The target is a bacterial DNA alkylation repair enzyme.

Target sequence: MASIRSDEYYVNMMIVWYFATVLAKQYKAALPYIQEQRLEKWTHNKAIQKAIESYRIGDEAKTYLRTLKVK

Starting minibinder sequence: DEDEEEAEEFLEAVAALPSPEALRIIERLFEAFQRLARSLERLMREAARRRREEGGGGDGDVVTEEDIEAVEETHEEMRKIFERILRVLKKAAS

In silico complex, binder last:
């Protein structure tokens, strides 16, 4: 049997993928959503971490995104 | 494109769960995606409206109509992935 997690886990992981994708493809447009801290803390930080792993995001943008993580 | 492949791989891994859970979960993910997409599109349109009313005060943070259209295109691509996976799951469940 495949490992089953809670619905919330899957929803949060989808949100992470969604924002990593839009930040990589439309950085300028998606950035305000991240800056406004609309996401739950774990999802927010994970989305940023996933985004900075993308080759599409330049080094300067990666450095800035790291400053947006929340303790 | 690698980002789209990774998103598709995630959704297909979820779709590989036992059949009743896979369909239920993918439907919840699609609902959450649609809410996120609408929220970002609204934020972008509000930002563009504020820019016009304020006479173009900031150079580097302006959201343009081209930016909005590009995001909407990305949302359409993501929607197609969800709909394809749901079509397969619903056929298998019937």
């Amino acid at each position: 049997m495949a490992s089953i997690r809670s619905d919330e886990y899957y929803v949060n992981m989808m949100i992470v993928w969604y924002f990593a994708t839009v930040l990589a493809k439309q950085y300028k447009a998606a950035l305000p959503y991240i800056q406004e801290q609309r996401l739950e803390k774990w999802t927010h930080n994970k989305a940023i971490q996933k985004a900075i792993e993308s080759y599409r995001i330049g080094d300067e943008a990666k450095t800035y995104l790291r400053t947006l993580k929340v303790k | 494109d690698e980002d789209e492949e990774e998103a598709e791989e995630f959704l297909e891994a979820v779709a590989a769960l036992p059949s009743p859970e896979a369909l239920r979960i993918i439907e919840r993910l699609f609902e959450a995606f649609q809410r996120l997409a609408r929220s970002l599109e609204r934020l972008m349109r509000e930002a563009a409206r504020r820019r016009r009313e304020e006479g173009g005060g900031g150079d580097g943070d302006v959201v343009t109509e081209e930016d909005i259209e590009a995001v909407e295109e990305t949302h359409e691509e993501m929607r197609k992935i969800f709909e394809r996976i749901l079509r397969v799951l619903k056929k298998a469940a019937s």

All structures are predicted, and every binding outcome is computed from them rather than measured.

In round 1, if the binder takes on phenylalanine 10 to alanine, serine 39 to alanine and threonine 64 to aspartate, its engagement is predicted to be greatly impaired relative to the starting design, the initial reference. Phe10, in the binder's first helix, lies against target Met13, Met14 and Trp17, and alanine keeps none of these contacts. The other two positions contribute little contact, making the missing ring the likeliest cause.

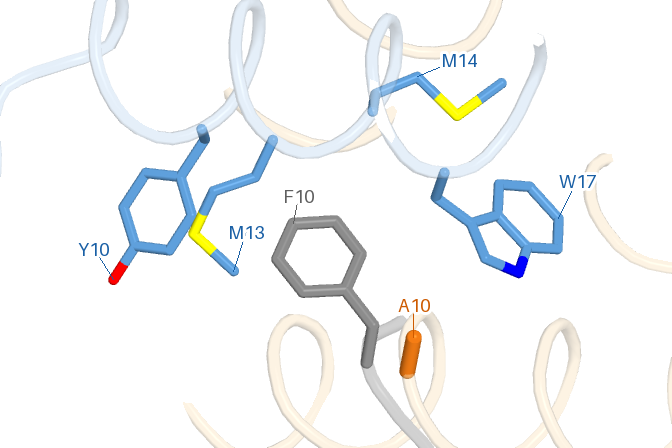
Phenylalanine 10 to alanine, with the old side chain in gray, the new in orange, and target Tyr10, Met13, Met14 and Trp17 in blue. Each close-up shows one of several predicted models, with close polar atoms joined by dashes; the discussion ignores those that don't recur across predictions.

Round 2 modifies the binder through arginine 24 to lysine, alanine 70 to serine and glutamate 77 to isoleucine, and predicted affinity holds steady. Salt bridges to target Asp7 and Lys25 disappear, while Ser70 hydrogen-bonds to target Gln26. Either the bridges matter little or new contacts offset them. The mutations are not retained.

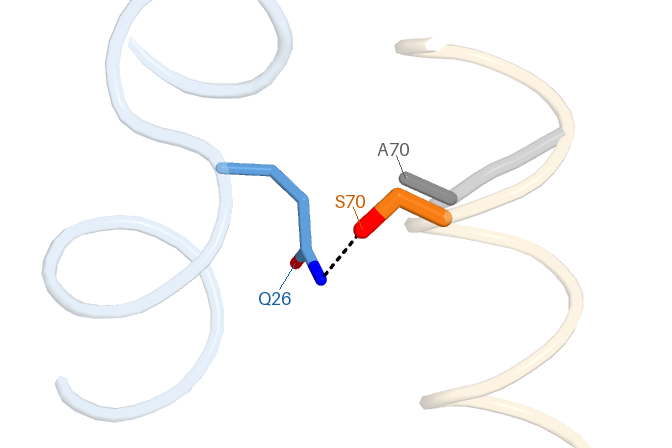
Alanine 70 to serine, beside target Gln26.

In round 3, owing to glutamate 4 to aspartate, methionine 44 to tyrosine and phenylalanine 82 to histidine, the modelled complex weakens sharply. The original residues meet target Lys25, Ala29 and Met14, respectively. The variant cannot be placed reliably, so its contacts offer no explanation.

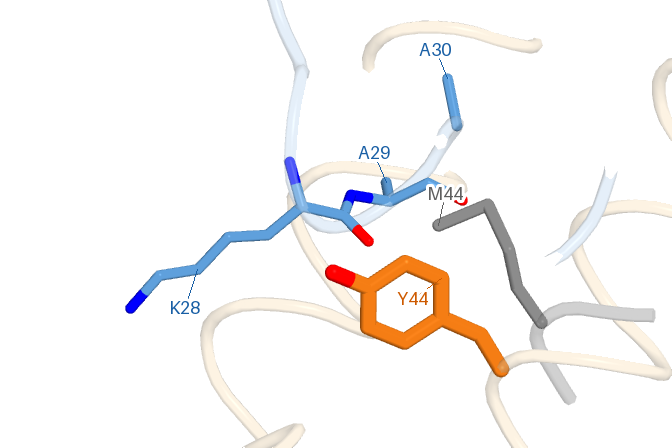
Methionine 44 to tyrosine, with target Lys28, Ala29 and Ala30.

For round 4, the model estimates that threonine 74 to methionine and methionine 78 to lysine diminish binding. In the binder's third helix, position 74 trades a hydrogen bond to target Gln26 for packing against Val22, and position 78 moves from target Tyr18 to Trp17. Both the lost bond and a charge beside aromatic rings may be costly.

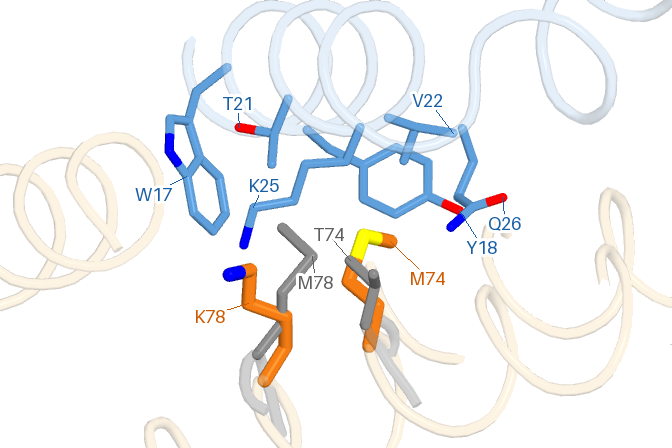
Threonine 74 to methionine and methionine 78 to lysine, with target Trp17, Tyr18, Val22 and Gln26.

Round 5 evaluates glutamate 2 to glutamine, leucine 17 to methionine and alanine 37 to phenylalanine, and the prediction is strongly unfavorable. Gln2 largely loses contact with target Tyr55, Met17 still meets target Tyr10, and Phe37 only grazes target Tyr18. First-helix contacts rearrange around target Trp17, but nothing clearly explains so large a decline.

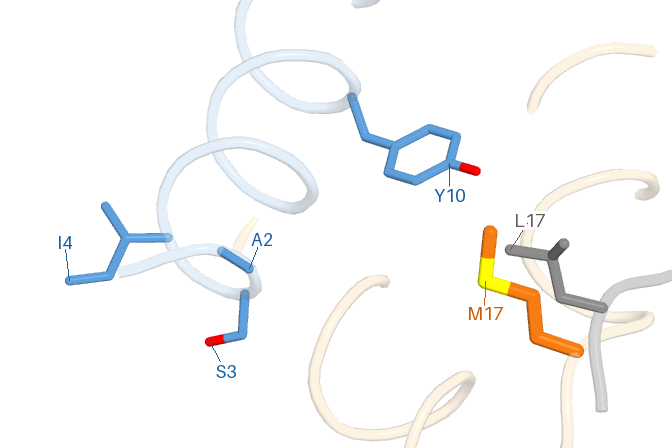
Leucine 17 to methionine, with target Ser3, Ile4 and Tyr10.

In round 6, provided alanine 7 to serine and alanine 70 to glycine are present, the binder's hold is expected to tighten. Ala7 scarcely reaches target Trp17, whereas serine packs against it and forms a hydrogen bond. Gly70 replaces packing against target Gln26 with a backbone hydrogen bond. Binder Leu11, Met78 and Phe82 also gather around Trp17 as Glu6 and Phe10 leave it. Either mutation could be responsible, and both enter the new reference.

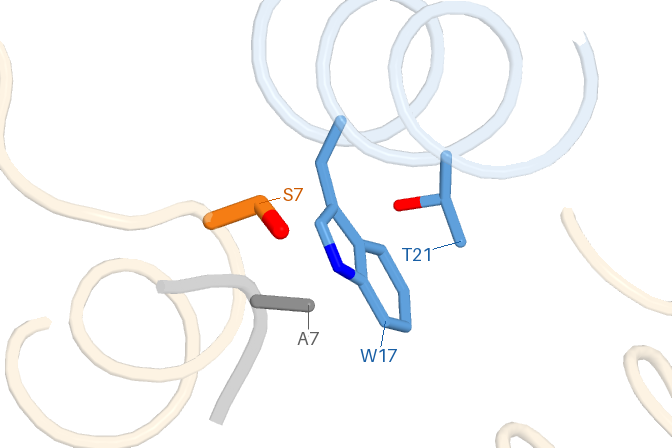
Alanine 7 to serine, with target Trp17 and Thr21.

If the binder takes on glutamate 8 to arginine and isoleucine 81 to methionine in round 7, its predicted engagement is preserved. Neither position contacts the target firmly before or after, which may explain why even a charge reversal is tolerated. The reference is unchanged.

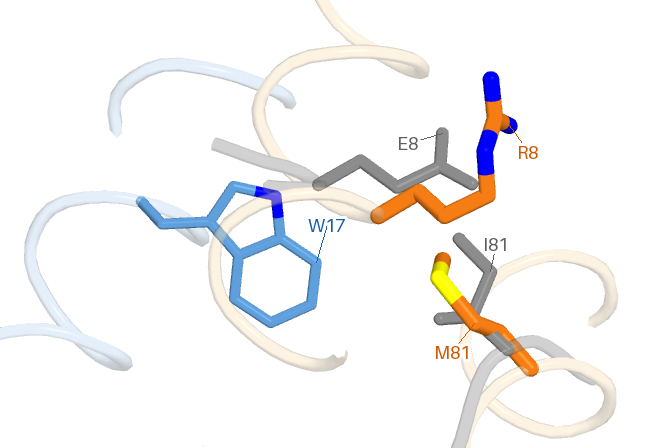
Glutamate 8 to arginine and isoleucine 81 to methionine, with target Trp17.

Round 8 alters the binder through leucine 17 to phenylalanine, glutamate 21 to asparagine and phenylalanine 82 to histidine, and computed affinity falls steeply. In the reference, these residues rest against target Tyr10, Ile4 and Trp17, respectively. No dependable pose emerges. Histidine 82 also appears in round 3, suggesting that a polar ring suits this hydrophobic site poorly.

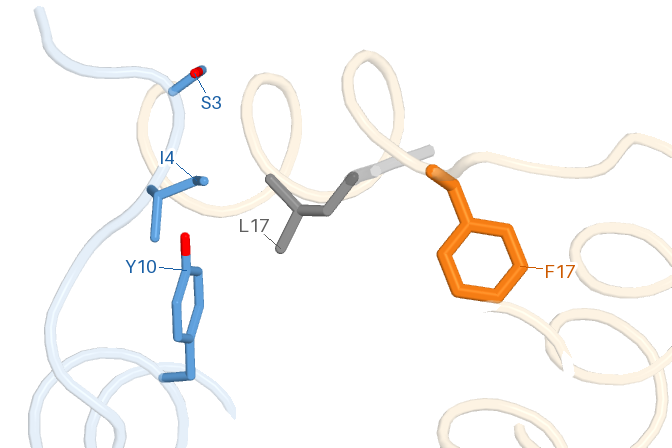
Leucine 17 to phenylalanine, overlaid on the earlier design's pose, with target Ser3, Ile4 and Tyr10.

Owing to methionine 44 to tyrosine and methionine 78 to leucine, the round 9 complex is predicted to weaken greatly. Binder Met44 touches target Ala29, and Met78 spans target Trp17, Tyr18 and Thr21. Flexible methionines may fit where a ring or branched chain cannot, although the variant's placement is too uncertain to confirm this.

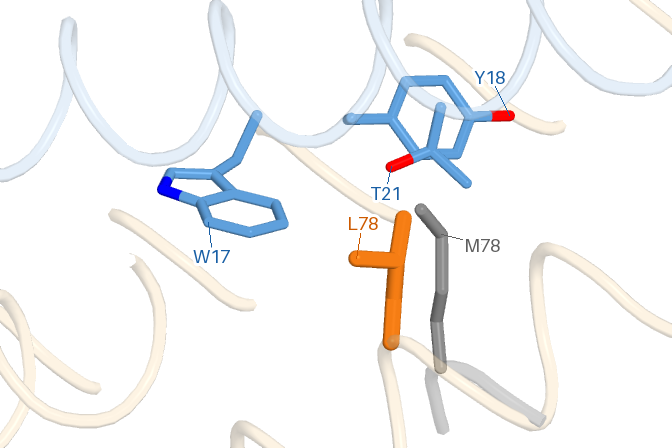
Methionine 78 to leucine, with target Trp17, Tyr18 and Thr21.

In round 10, the model estimates that glutamate 5 to lysine, serine 7 to valine and leucine 40 to aspartate severely diminish binding. No reliable pose is found. Glu5 has no stable contact to lose, but valine lacks the hydroxyl that Ser7 offers target Trp17, and aspartate puts a charge where Leu40 meets target Tyr33. Either change could be damaging.

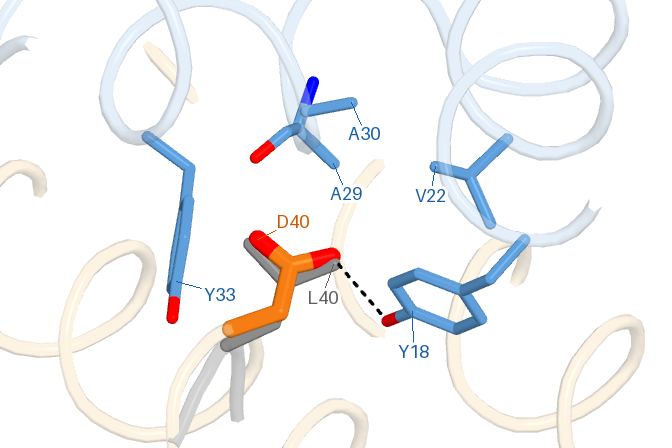
Leucine 40 to aspartate, with target Tyr18, Val22 and Tyr33.

Round 11 assesses arginine 24 to lysine, leucine 29 to arginine and alanine 32 to threonine, and the computed call is strongly unfavorable. Leu29, in the binder's second helix, covers target Tyr10, Val11 and Met14. Arginine keeps only Val11 and reaches toward target Asn12 and Glu40. The binder shifts and loses both salt bridges to target Asp7, so the new polar contacts apparently fail to compensate.

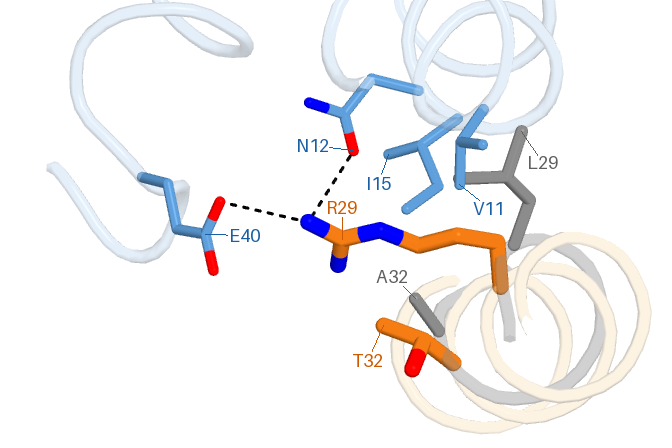
Leucine 29 to arginine and alanine 32 to threonine, with the old binder overlaid on the new pose beside target Val11, Asn12, Ile15 and Glu40.

Provided isoleucine 25 to valine, leucine 29 to methionine and methionine 44 to glutamate are present in round 12, the modelled hold loosens drastically. The original side chains make nonpolar contacts with target Tyr10, Val11, Met14 and Ala29. A charge beside Ala29 is a plausible liability, but without a trustworthy pose the cause remains open.

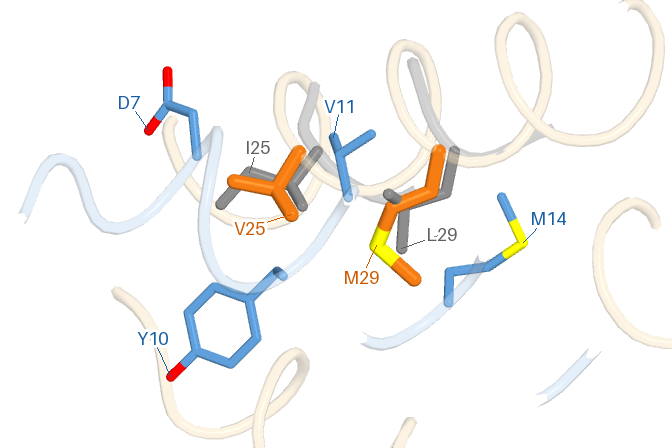
Leucine 29 to methionine and isoleucine 25 to valine, with target Tyr10, Val11 and Met14.

In round 13, if the binder takes on glycine 70 to glutamine and methionine 78 to threonine, engagement is expected to be greatly impaired. Gln70 touches target Gln26 without the backbone hydrogen bond. The shorter Thr78 keeps target Trp17 but loses Tyr18 and Thr21, while binder Leu11 and Phe82 leave Trp17. Thinner packing around these rings probably contributes.

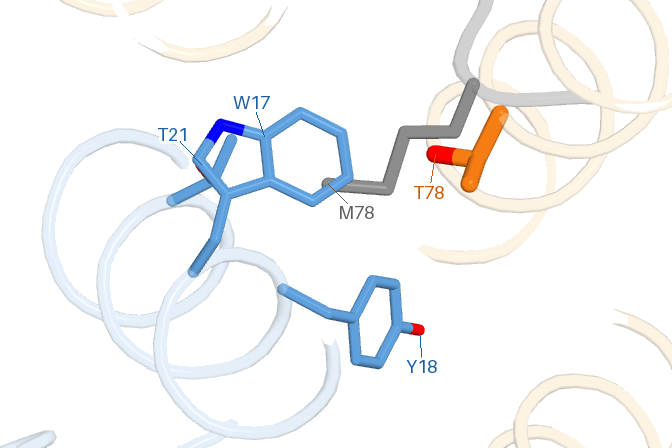
Methionine 78 to threonine, with target Trp17, Tyr18 and Thr21.

Round 14 modifies the binder through phenylalanine 10 to lysine, leucine 17 to alanine and leucine 36 to glutamine, and predicted affinity falls sharply. Gln36 retains leucine's contacts and adds a hydrogen bond to target Tyr33. Positions 10 and 17, however, lose their contacts with target Tyr10, Met13 and Met14. As in round 1, lost hydrophobic packing is the likely cause.

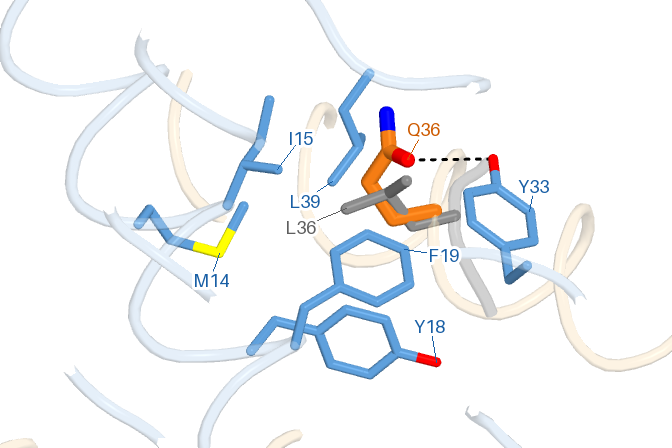
Leucine 36 to glutamine, with target Ile15, Tyr18, Phe19 and Tyr33.

In round 15, owing to arginine 24 to histidine, isoleucine 25 to valine and valine 71 to isoleucine, the modelled complex weakens. His24 loses the salt bridge to target Asp7, Val25 still touches target Tyr10, and Ile71 adds target Val22. Because round 2 tolerates losing that bridge, subtler packing changes may be involved.

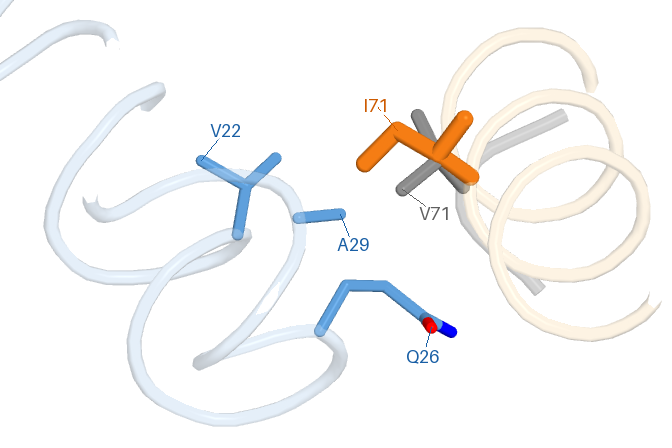
Valine 71 to isoleucine, with target Val22, Gln26 and Ala29.

For round 16, the model estimates that isoleucine 25 to valine and leucine 36 to phenylalanine diminish binding. Phe36 reaches further, to target Tyr33 and Leu39, but binder His75 loses its hydrogen bond to target Tyr18, and binder Leu29 leaves target Met14. The ring may crowd its neighbors, although Val25, shared with rounds 12 and 15, is equally suspect.

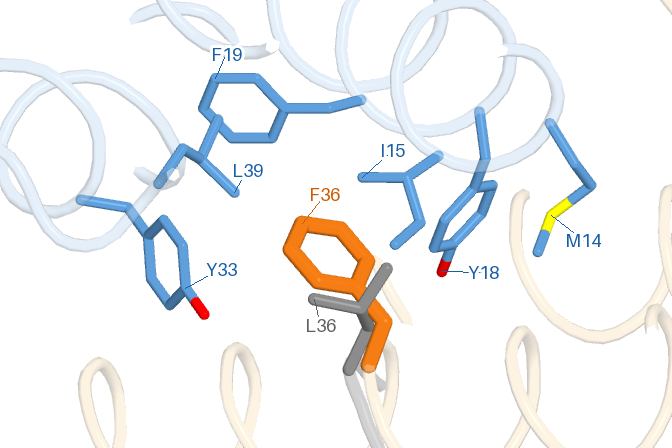
Leucine 36 to phenylalanine, with target Tyr18, Phe19, Tyr33 and Leu39.

Round 17 evaluates glutamate 8 to glycine, leucine 29 to alanine and leucine 36 to threonine, and the prediction is favorable. Gly8 makes no stable contact, binder Ala29 keeps only target Met14, and Thr36 keeps target Tyr18 and Phe19 but loses Ile15. Meanwhile, binder Glu9 forms a salt bridge with target Lys50, Phe10 regains target Trp17, and Ala13 meets target Tyr10. Smaller side chains may let the helices settle differently, but no mutation is tested alone. All three enter the reference.

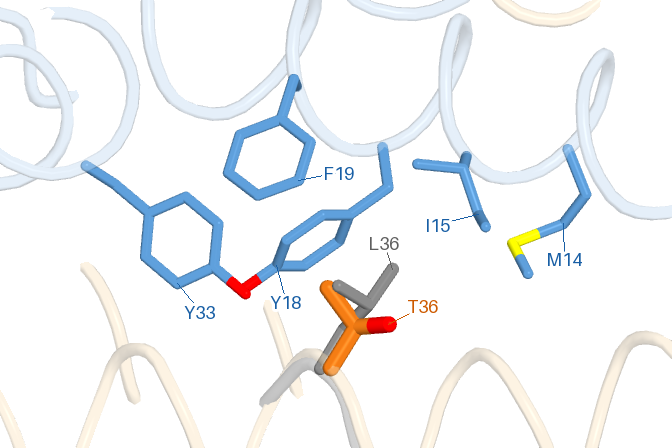
Leucine 36 to threonine, with target Ile15, Tyr18 and Phe19.

In round 18, provided glutamate 2 to aspartate and glutamate 9 to proline are present, the binder's grip is predicted to hold. Position 2 remains without stable contact. Pro9 gives up the salt bridge to target Lys50 and only brushes Met13, suggesting that this bridge is dispensable. Neither mutation is retained.

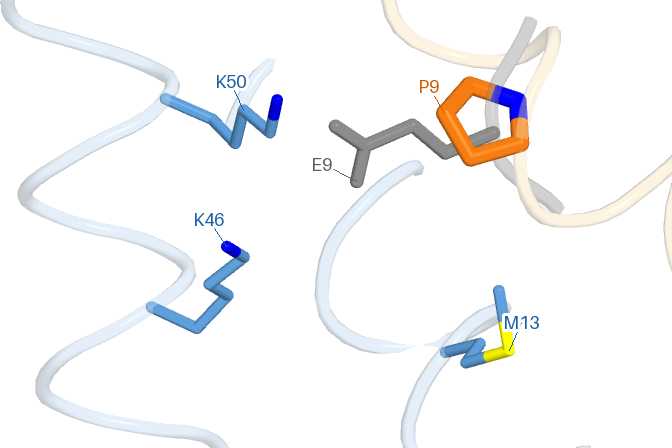
Glutamate 9 to proline, with target Met13, Lys46 and Lys50.

The best design overall is that of round 17, which is predicted to bind better than the start. It carries alanine 7 to serine, glutamate 8 to glycine, leucine 29 to alanine, leucine 36 to threonine and alanine 70 to glycine.

Final sequence: DEDEEESGEFLEAVAALPSPEALRIIERAFEAFQRTARSLERLMREAARRRREEGGGGDGDVVTEEDIEGVEETHEEMRKIFERILRVLKKAAS

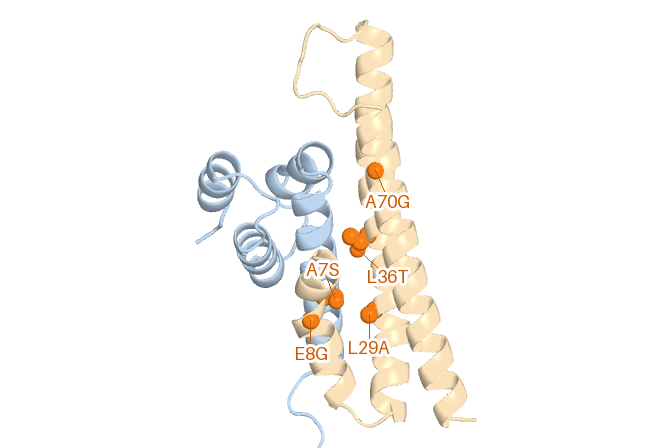
The final complex, with the target in pale blue, the binder in pale orange and side chains that differ from the start as orange spheres.

The predictions favor a binder that covers target Tyr10, Met13, Met14, Trp17 and Tyr18 with hydrophobic side chains. Binder Phe10, Phe33 and Phe82 supply aromatic rings, supported by Leu17, Ile25 and a flexible Met78. Binder Leu40, Leu43 and Met44 extend this packing across target Ala29, Pro32 and Tyr33. Smaller residues are favored in combination: serine at binder position 7 with glycine at 70, and alanine at 29 with threonine at 36 and glycine at 8. Hydrogen bonds join binder His75 to target Tyr18, and binder Gly70 and Thr74 to target Gln26, while the salt bridges from binder positions 9, 24 and 77 appear more negotiable.

Because every round combines mutations, preferences at single positions remain inferences. With that limit, the predictions disfavor removing the binder's Phe10 ring, replacing Met44 or Met78, shortening Ile25, placing histidine at 82 or phenylalanine at 36, and introducing charge at hydrophobic positions 10, 29, 40, 44 or 78.